Client: The target is a carbonic anhydrase from Alphaproteobacteria: MCDFHPTRRGLLGLTLGAAGASLLSIPALAKDVTALAITCIDYRLVDDTVRFFHTRQLFRDYDQVSLAGAALAGVSPKFPSSNAAFWDHVGIAKQLHNIRKLIVVDHRDCGAYKVAFGEEFQGAGEAETIQHKNVMEQVRAKLAQLHPDLSYEAYLMAVDGQTERLV

The starting minibinder is: EEIIKKIIKKLQKIQKIINKLIRILYKEEKKGNKKIIKKIIKILKKLLKINNKLLEIFYKLADDDYYYYYYYYDDDNDTYKFTEIA

Structure prediction before any mutation:
Amino acid sequence: MCDFHPTRRGLLGLTLGAAGASLLSIPALAKDVTALAITCIDYRLVDDTVRFFHTRQLFRDYDQVSLAGAALAGVSPKFPSSNAAFWDHVGIAKQLHNIRKLIVVDHRDCGAYKVAFGEEFQGAGEAETIQHKNVMEQVRAKLAQLHPDLSYEAYLMAVDGQTERLV
Amino acid sequence: EEIIKKIIKKLQKIQKIINKLIRILYKEEKKGNKKIIKKIIKILKKLLKINNKLLEIFYKLADDDYYYYYYYYDDDNDTYKFTEIA
Repeated sequence: MCDFHPTRRGLLGLTLGAAGASLLSIPALAKDVTALAITCIDYRLVDDTVRFFHTRQLFRDYDQVSLAGAALAGVSPKFPSSNAAFWDHVGIAKQLHNIRKLIVVDHRDCGAYKVAFGEEFQGAGEAETIQHKNVMEQVRAKLAQLHPDLSYEAYLMAVDGQTERLV
Repeated sequence: EEIIKKIIKKLQKIQKIINKLIRILYKEEKKGNKKIIKKIIKILKKLLKINNKLLEIFYKLADDDYYYYYYYYDDDNDTYKFTEIA
């Protein structure tokens, strides 16, 4: 049925009774994608982030949202409108594309983290890594509350594109 | 109910401690004080494990359809706020 779903002009002799149309009224094969990816808006890493997803075999297989701070956008009280957008889009991607996974990609030297935690928090040390993990664990917890059926991965990308998984 | 509120208060306290220790860790990393850095990292890893366990307990208890708990800082009241959706 769905594979022959050619919309013909004039709907020909196919203007059928309700019985035939009832199966056609339900889109049985909405495009499924594996994941929703939430990344930061930072211009320095847009290309590296796309490359990261393609090396993970997600070419044409993920929805994408960019919000300042990525994981931070999901839980920080400093960005309440971003929080709403973050979770609204998780719900939308799940409903429309049947995603099974949330992938969050933070990055080092993040301006949004500096806003949320102060100017003292910067650089590529363990303090930066642990703060990102702390935020990413809060996203994991909120995801488990709102969407317990979704799996979760969180990554920290260095400015040169080198990426490590923290959750 | 009251157990959930106790867990939430513990989560709030542990997050304040974690963030304070992260700031101290950042300062000690700039100084290069390797002994103190290792001690703070060890403490932070333990606190994150405790935080994760408290979150697991919280979500097991909040399996009720009447509770939709998440926490974020409410600037107007200087506290973490919870939203319940019936």

Where does it sit?

Consultant: Its two helices lie along the target's helical stretch from Glu126 to Gln145 and the neighbouring loop around Phe121, while a strand reaches target Pro77. All structures and binding changes here are computed by a model, not measured. Each variant is compared with the baseline, the best design so far.

Client: What do L44E and Y70K do?

Consultant: They are predicted to weaken binding greatly. Glu44, in helix 2, still meets target Ile130 but puts a charge against that nonpolar side chain, a plausible cost. Lys70, on the strand, reaches target Pro77, whereas Tyr70 grazed target Lys142. The binder shifts, and its Ile41 loses Ile130.

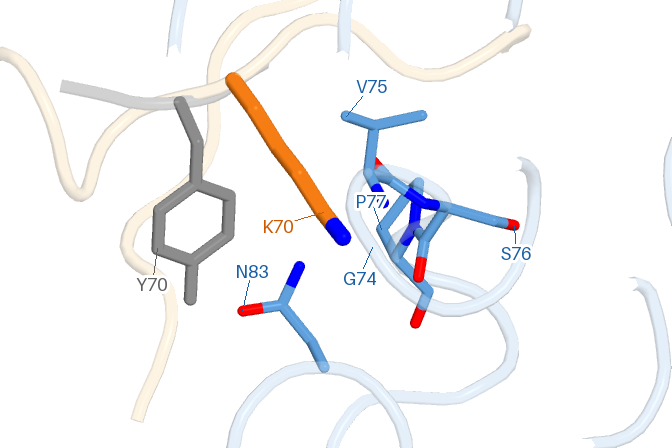
Y70K near target Val75, Pro77 and Asn83, with the old side chain gray, the new one orange and target residues blue. These views use one predicted model apiece and draw its polar contacts as dashes; the text goes by what most predictions agree on, which may be fewer bonds.

Client: And N19Y with Y70Q?

Consultant: Predicted binding hardly moves. In helix 1, Tyr19 trades asparagine's hydrogen bond to target Gln131 for contact with target Phe117. Gln70 bonds to the target's Val75 backbone, and binder Glu56 gains a salt bridge to target Arg140. Gains and losses may cancel.

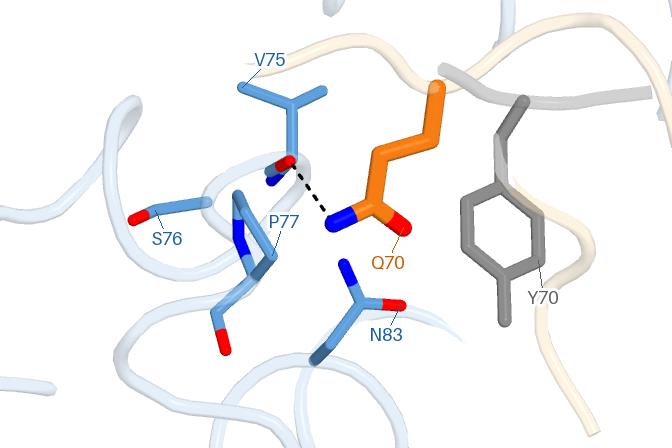
Y70Q near target Val75, Ser76, Pro77 and Asn83.

Client: I3F and I22L?

Consultant: This pair is predicted to diminish binding. Position 3 has no lasting target contact either way. Leu22 keeps isoleucine's target partners, Phe121, Ala127, Ile130 and Gln131, but binder Tyr26 loses its hydrogen bond to the target's Glu120 backbone. Leucine's different branching may disturb the fit.

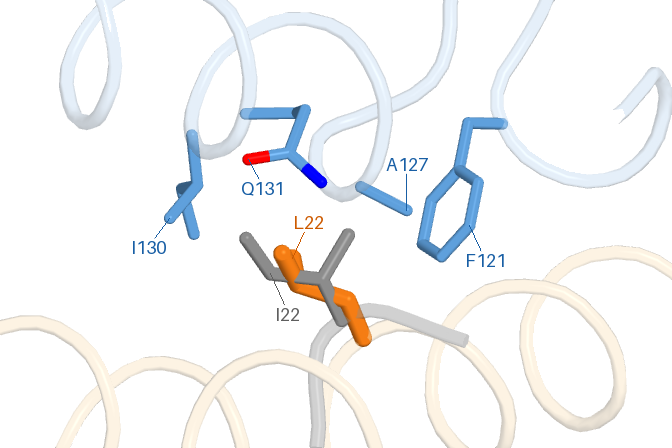
I22L among target Phe121, Ala127, Ile130 and Gln131.

Client: What about E56D?

Consultant: It is predicted to strengthen binding and joins the baseline. Glu56, in helix 2, had no steady partner, whereas Asp56 forms a salt bridge with target Arg140. The shorter side chain probably holds the same charge in a better place.

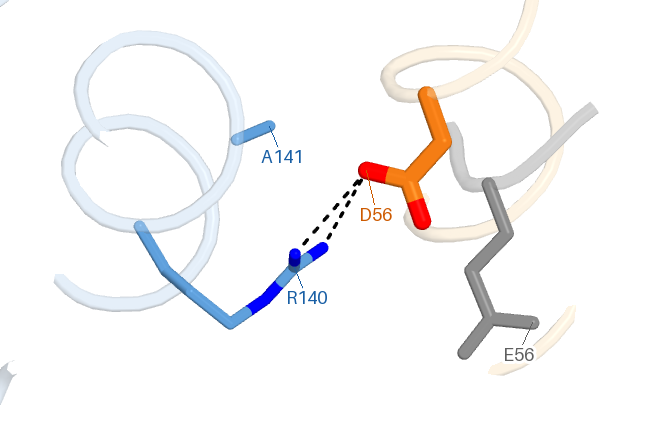
E56D beside target Arg140 and Ala141.

Client: E29F, Y72H and T83W?

Consultant: Together they are predicted to weaken binding sharply, and the binder can no longer be placed reliably. Glu29, in helix 1, hydrogen-bonded to the backbone of target Glu126 and Ala127, which phenylalanine's side chain cannot do. Binder Tyr72 rested on target Pro77, while Thr83 had no steady contact. No single edit can be blamed.

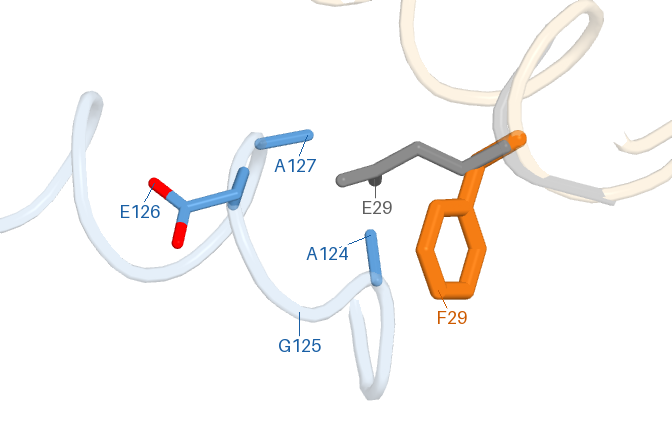
E29F laid onto the earlier pose, near target Gly125, Glu126 and Ala127.

Client: E29Y, Y67N and D74Y?

Consultant: These are predicted to diminish binding severely, again leaving the placement uncertain. The binder's loop residue Tyr67 touched target Leu146, and Asp74 had no regular partner. Both this variant and the previous one replace Glu29 with a ring, suggesting that its backbone bonds matter.

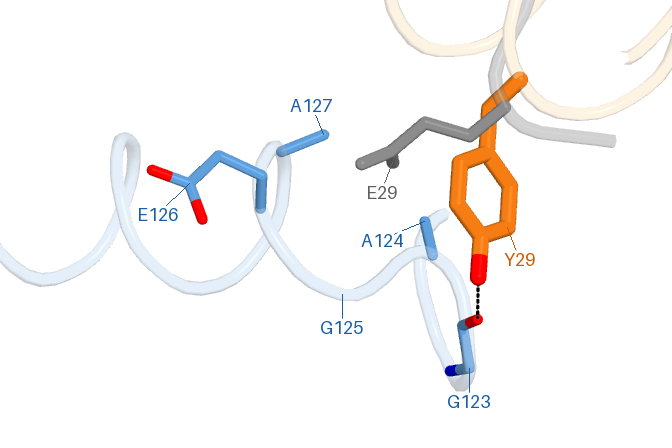
E29Y near target Gly125, Glu126 and Ala127.

Client: How do N51M and Y70F fare?

Consultant: They are predicted to weaken binding. Met51, in helix 2, loses asparagine's faint contact with target Asn134. Tyr70 lies against target Val75 and Pro77 in this baseline, but Phe70 meets target Gln138 instead. The binder shifts, bringing its Tyr69 to target Asn83, while its Asn19 and Ile22 lose target Gln131 and Ala127, respectively.

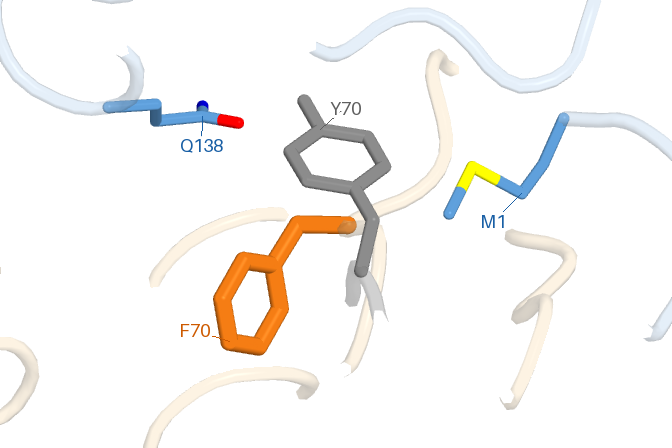
Y70F near target Met1 and Gln138.

Client: Q15T, I22M and N52M?

Consultant: The three are predicted to diminish binding greatly. Thr15, perhaps too short, loses glutamine's hydrogen bond to target Asn134. Met22 and Met52 keep their predecessors' contacts, but the binder moves, and its Asn19, Leu25 and Leu44 lose target Gln131, Glu126 and Ile130, respectively.

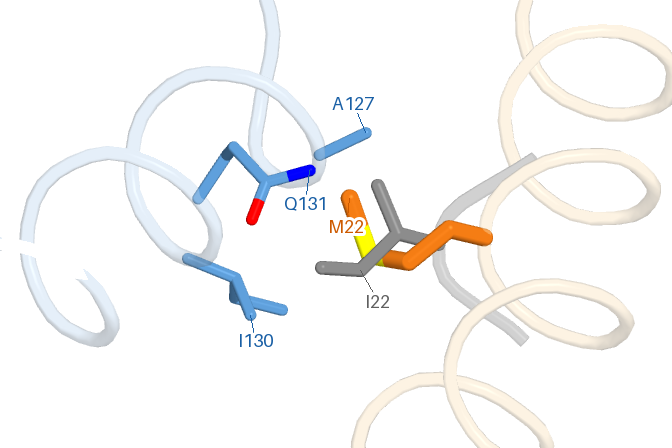
I22M beside target Ala127, Ile130 and Gln131.

Client: Y70L alone?

Consultant: The edit is predicted to weaken binding. Leu70 gives up tyrosine's contacts with target Val75 and Pro77, and binder Asn19 loses its bond to target Gln131. Either loss could contribute.

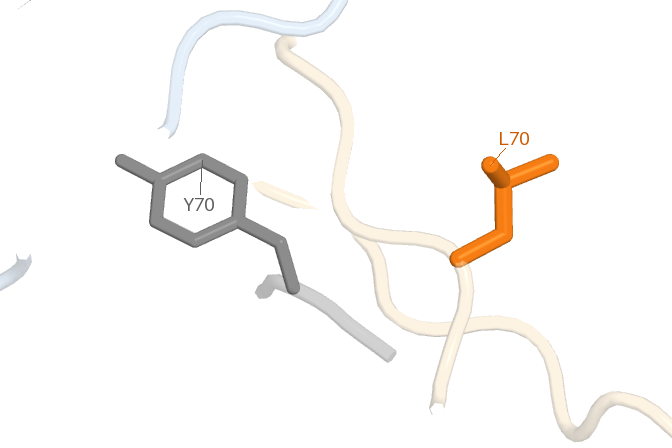
Y70L, with no target residue close enough to draw.

Client: N19Q with Y68Q?

Consultant: This variant is predicted to boost binding and becomes the baseline. Gln19 keeps the hydrogen bond to target Gln131 and, being one carbon longer, also reaches target Phe117. In the loop, Gln68 brushes target Lys142, where tyrosine had no steady contact. Gln19 looks the likelier contributor, though the edits come together.

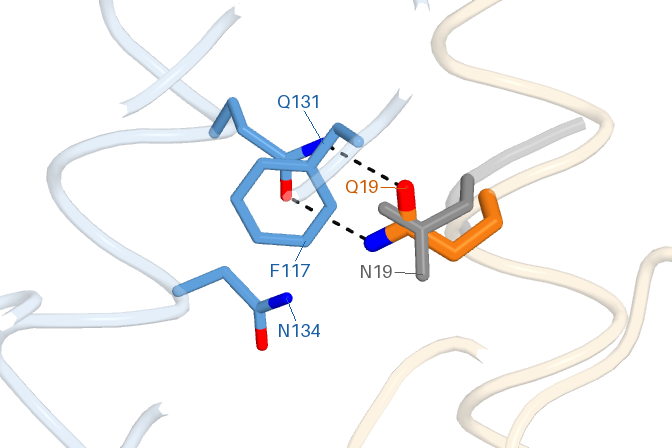
N19Q among target Phe117, Gln131 and Asn134.

Client: What happens with Y70M?

Consultant: It is predicted to leave binding about the same, although Met70 loses tyrosine's contacts with target Val75, Ser76 and Pro77. Those contacts therefore seem dispensable, and may not explain the leucine result.

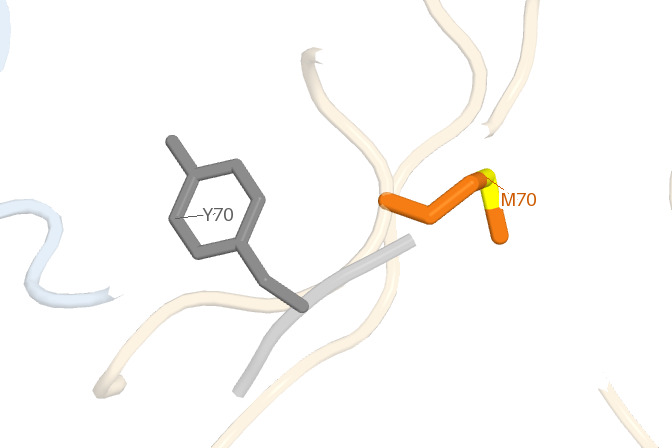
Y70M, with no target residue close enough to draw.

Client: K16I?

Consultant: No real change in binding is predicted. Neither side chain at this helix 1 position engages the target, though the binder shifts and its Tyr70 leaves target Pro77.

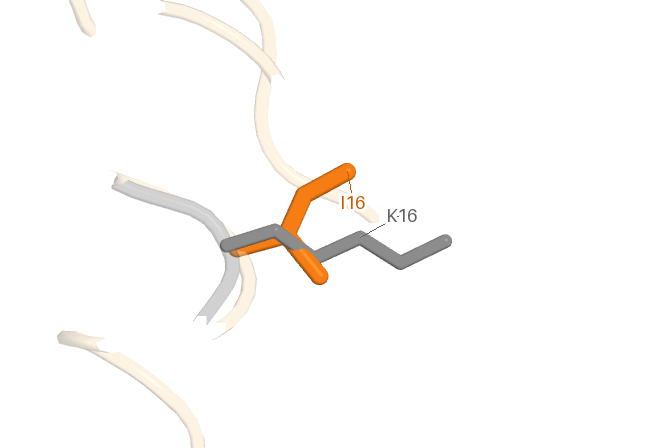
K16I, with no target residue close enough to draw.

Client: L55F and Q68W?

Consultant: They are predicted to diminish binding. Phe55, in helix 2, touches target Gln138 and Ala141 just as leucine did, while Trp68 loses the light touch on target Lys142. Extra bulk may fit poorly, but the contacts offer little explanation.

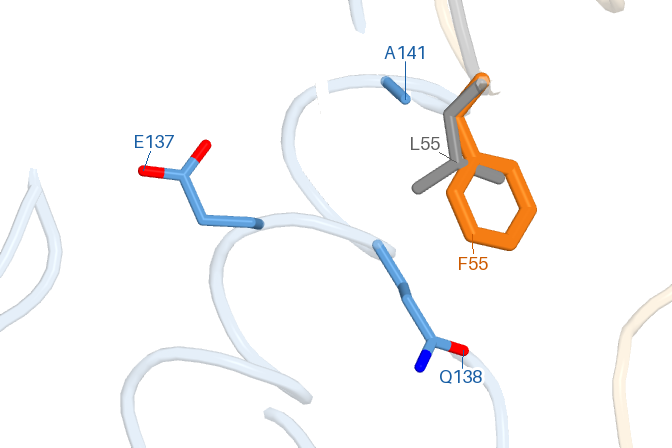
L55F beside target Glu137, Gln138 and Ala141.

Client: E28A, N52S and Y69L?

Consultant: The set is predicted to strengthen binding, so all three enter the baseline. Ser52 keeps asparagine's hydrogen bond to target Glu137 with less bulk, and binder Leu48 gains contact with target Lys133. Positions 28 and 69 have no steady contact before or after. Serine may let helix 2 settle better, but its share is not isolated.

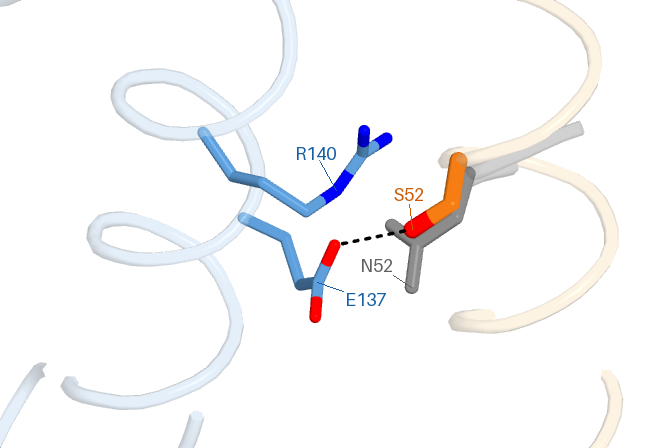
N52S near target Glu137 and Arg140.

Client: I24K with Y70M?

Consultant: Binding is predicted to hold steady. Position 24, in helix 1, stays out of the interface, and Met70 only skims target Val75 and Pro77, where tyrosine made fuller contact. Methionine again seems tolerated.

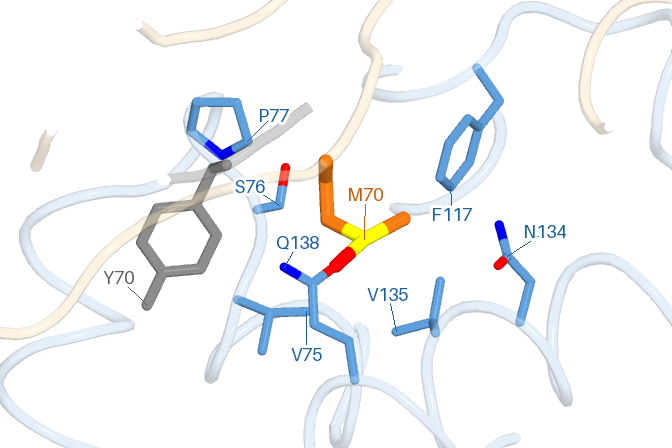
Y70M near target Val75, Ser76, Pro77 and Phe117.

Client: A62S?

Consultant: Predicted binding is essentially unchanged. Ser62, in a loop, just grazes target Gln145, where alanine had no steady contact, and binder Tyr70 loses target Ser76. Both differences seem peripheral.

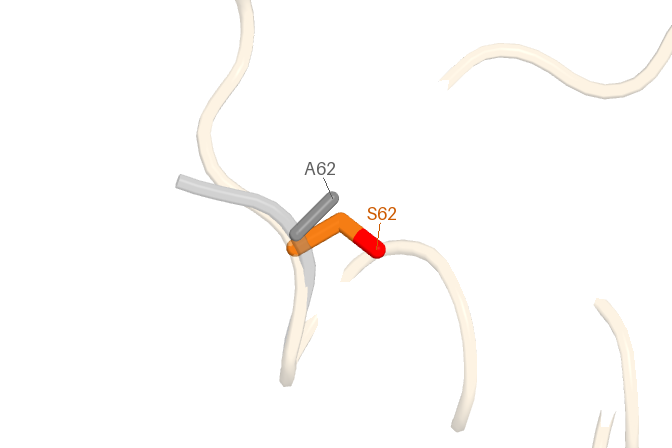
A62S, with no target residue close enough to draw.

Client: And Q19A?

Consultant: That is predicted to weaken binding. Alanine loses both the hydrogen bond to target Gln131 and the contact with target Phe117. New bonds from binder Tyr26 to the target's Glu120 backbone, and from binder Ser52 to target Arg140, apparently do not compensate. As a lone edit, it supports a real role for Gln19.

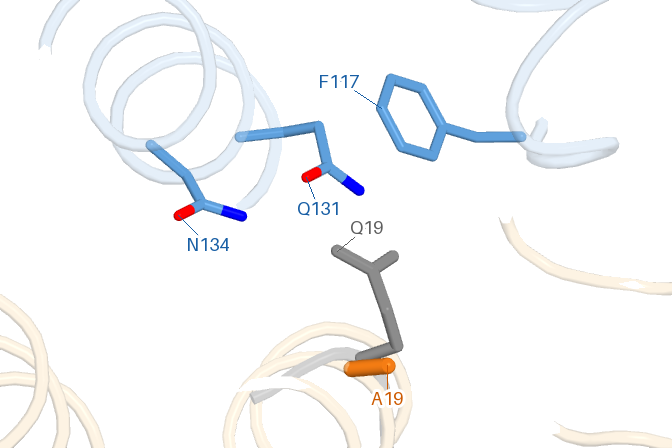
Q19A near target Phe117, Gln131 and Asn134.

Client: Which design comes out best?

Consultant: The one carrying N19Q, E28A, N52S, E56D, Y68Q and Y69L, which has a confidently modelled interface and is predicted to bind far more strongly than the start: EEIIKKIIKKLQKIQKIIQKLIRILYKAEKKGNKKIIKKIIKILKKLLKINSKLLDIFYKLADDDYYQLYYYYDDDNDTYKFTEIA

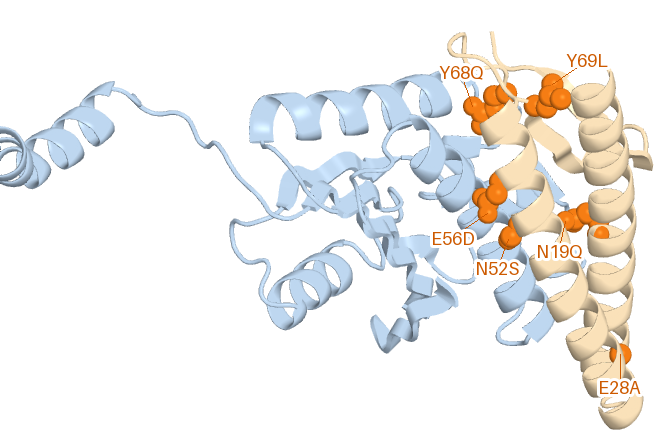
The final complex, with the target pale blue, the binder pale orange and the changed side chains as orange spheres.

Client: So what does this target want from a binder?

Consultant: The predictions favor a nonpolar core with well-placed polar side chains around it. Binder Ile22 and Leu44 cover target Ile130, with Leu25, Leu48 and Leu55 extending the contact along that helix. Binder Tyr26 meets target Phe121, and Tyr59 lies over target Ala141 to Gln145.

Among the binder's polar positions, the clearest preferences are aspartate at 56 for target Arg140 and glutamine at 19 for target Gln131 and Phe117. Less direct evidence favors Glu29 for the target's Glu126 and Ala127 backbone, Gln15 for target Asn134, and a small hydrogen-bonding residue at 52 for target Glu137.

The predictions argue against alanine at 19 and leucine at 70, although methionine is tolerated at 70. They also caution against rings at 29 or 55, a charge at 44, and replacing Ile22 or shortening Gln15, though each of those appears only alongside other edits.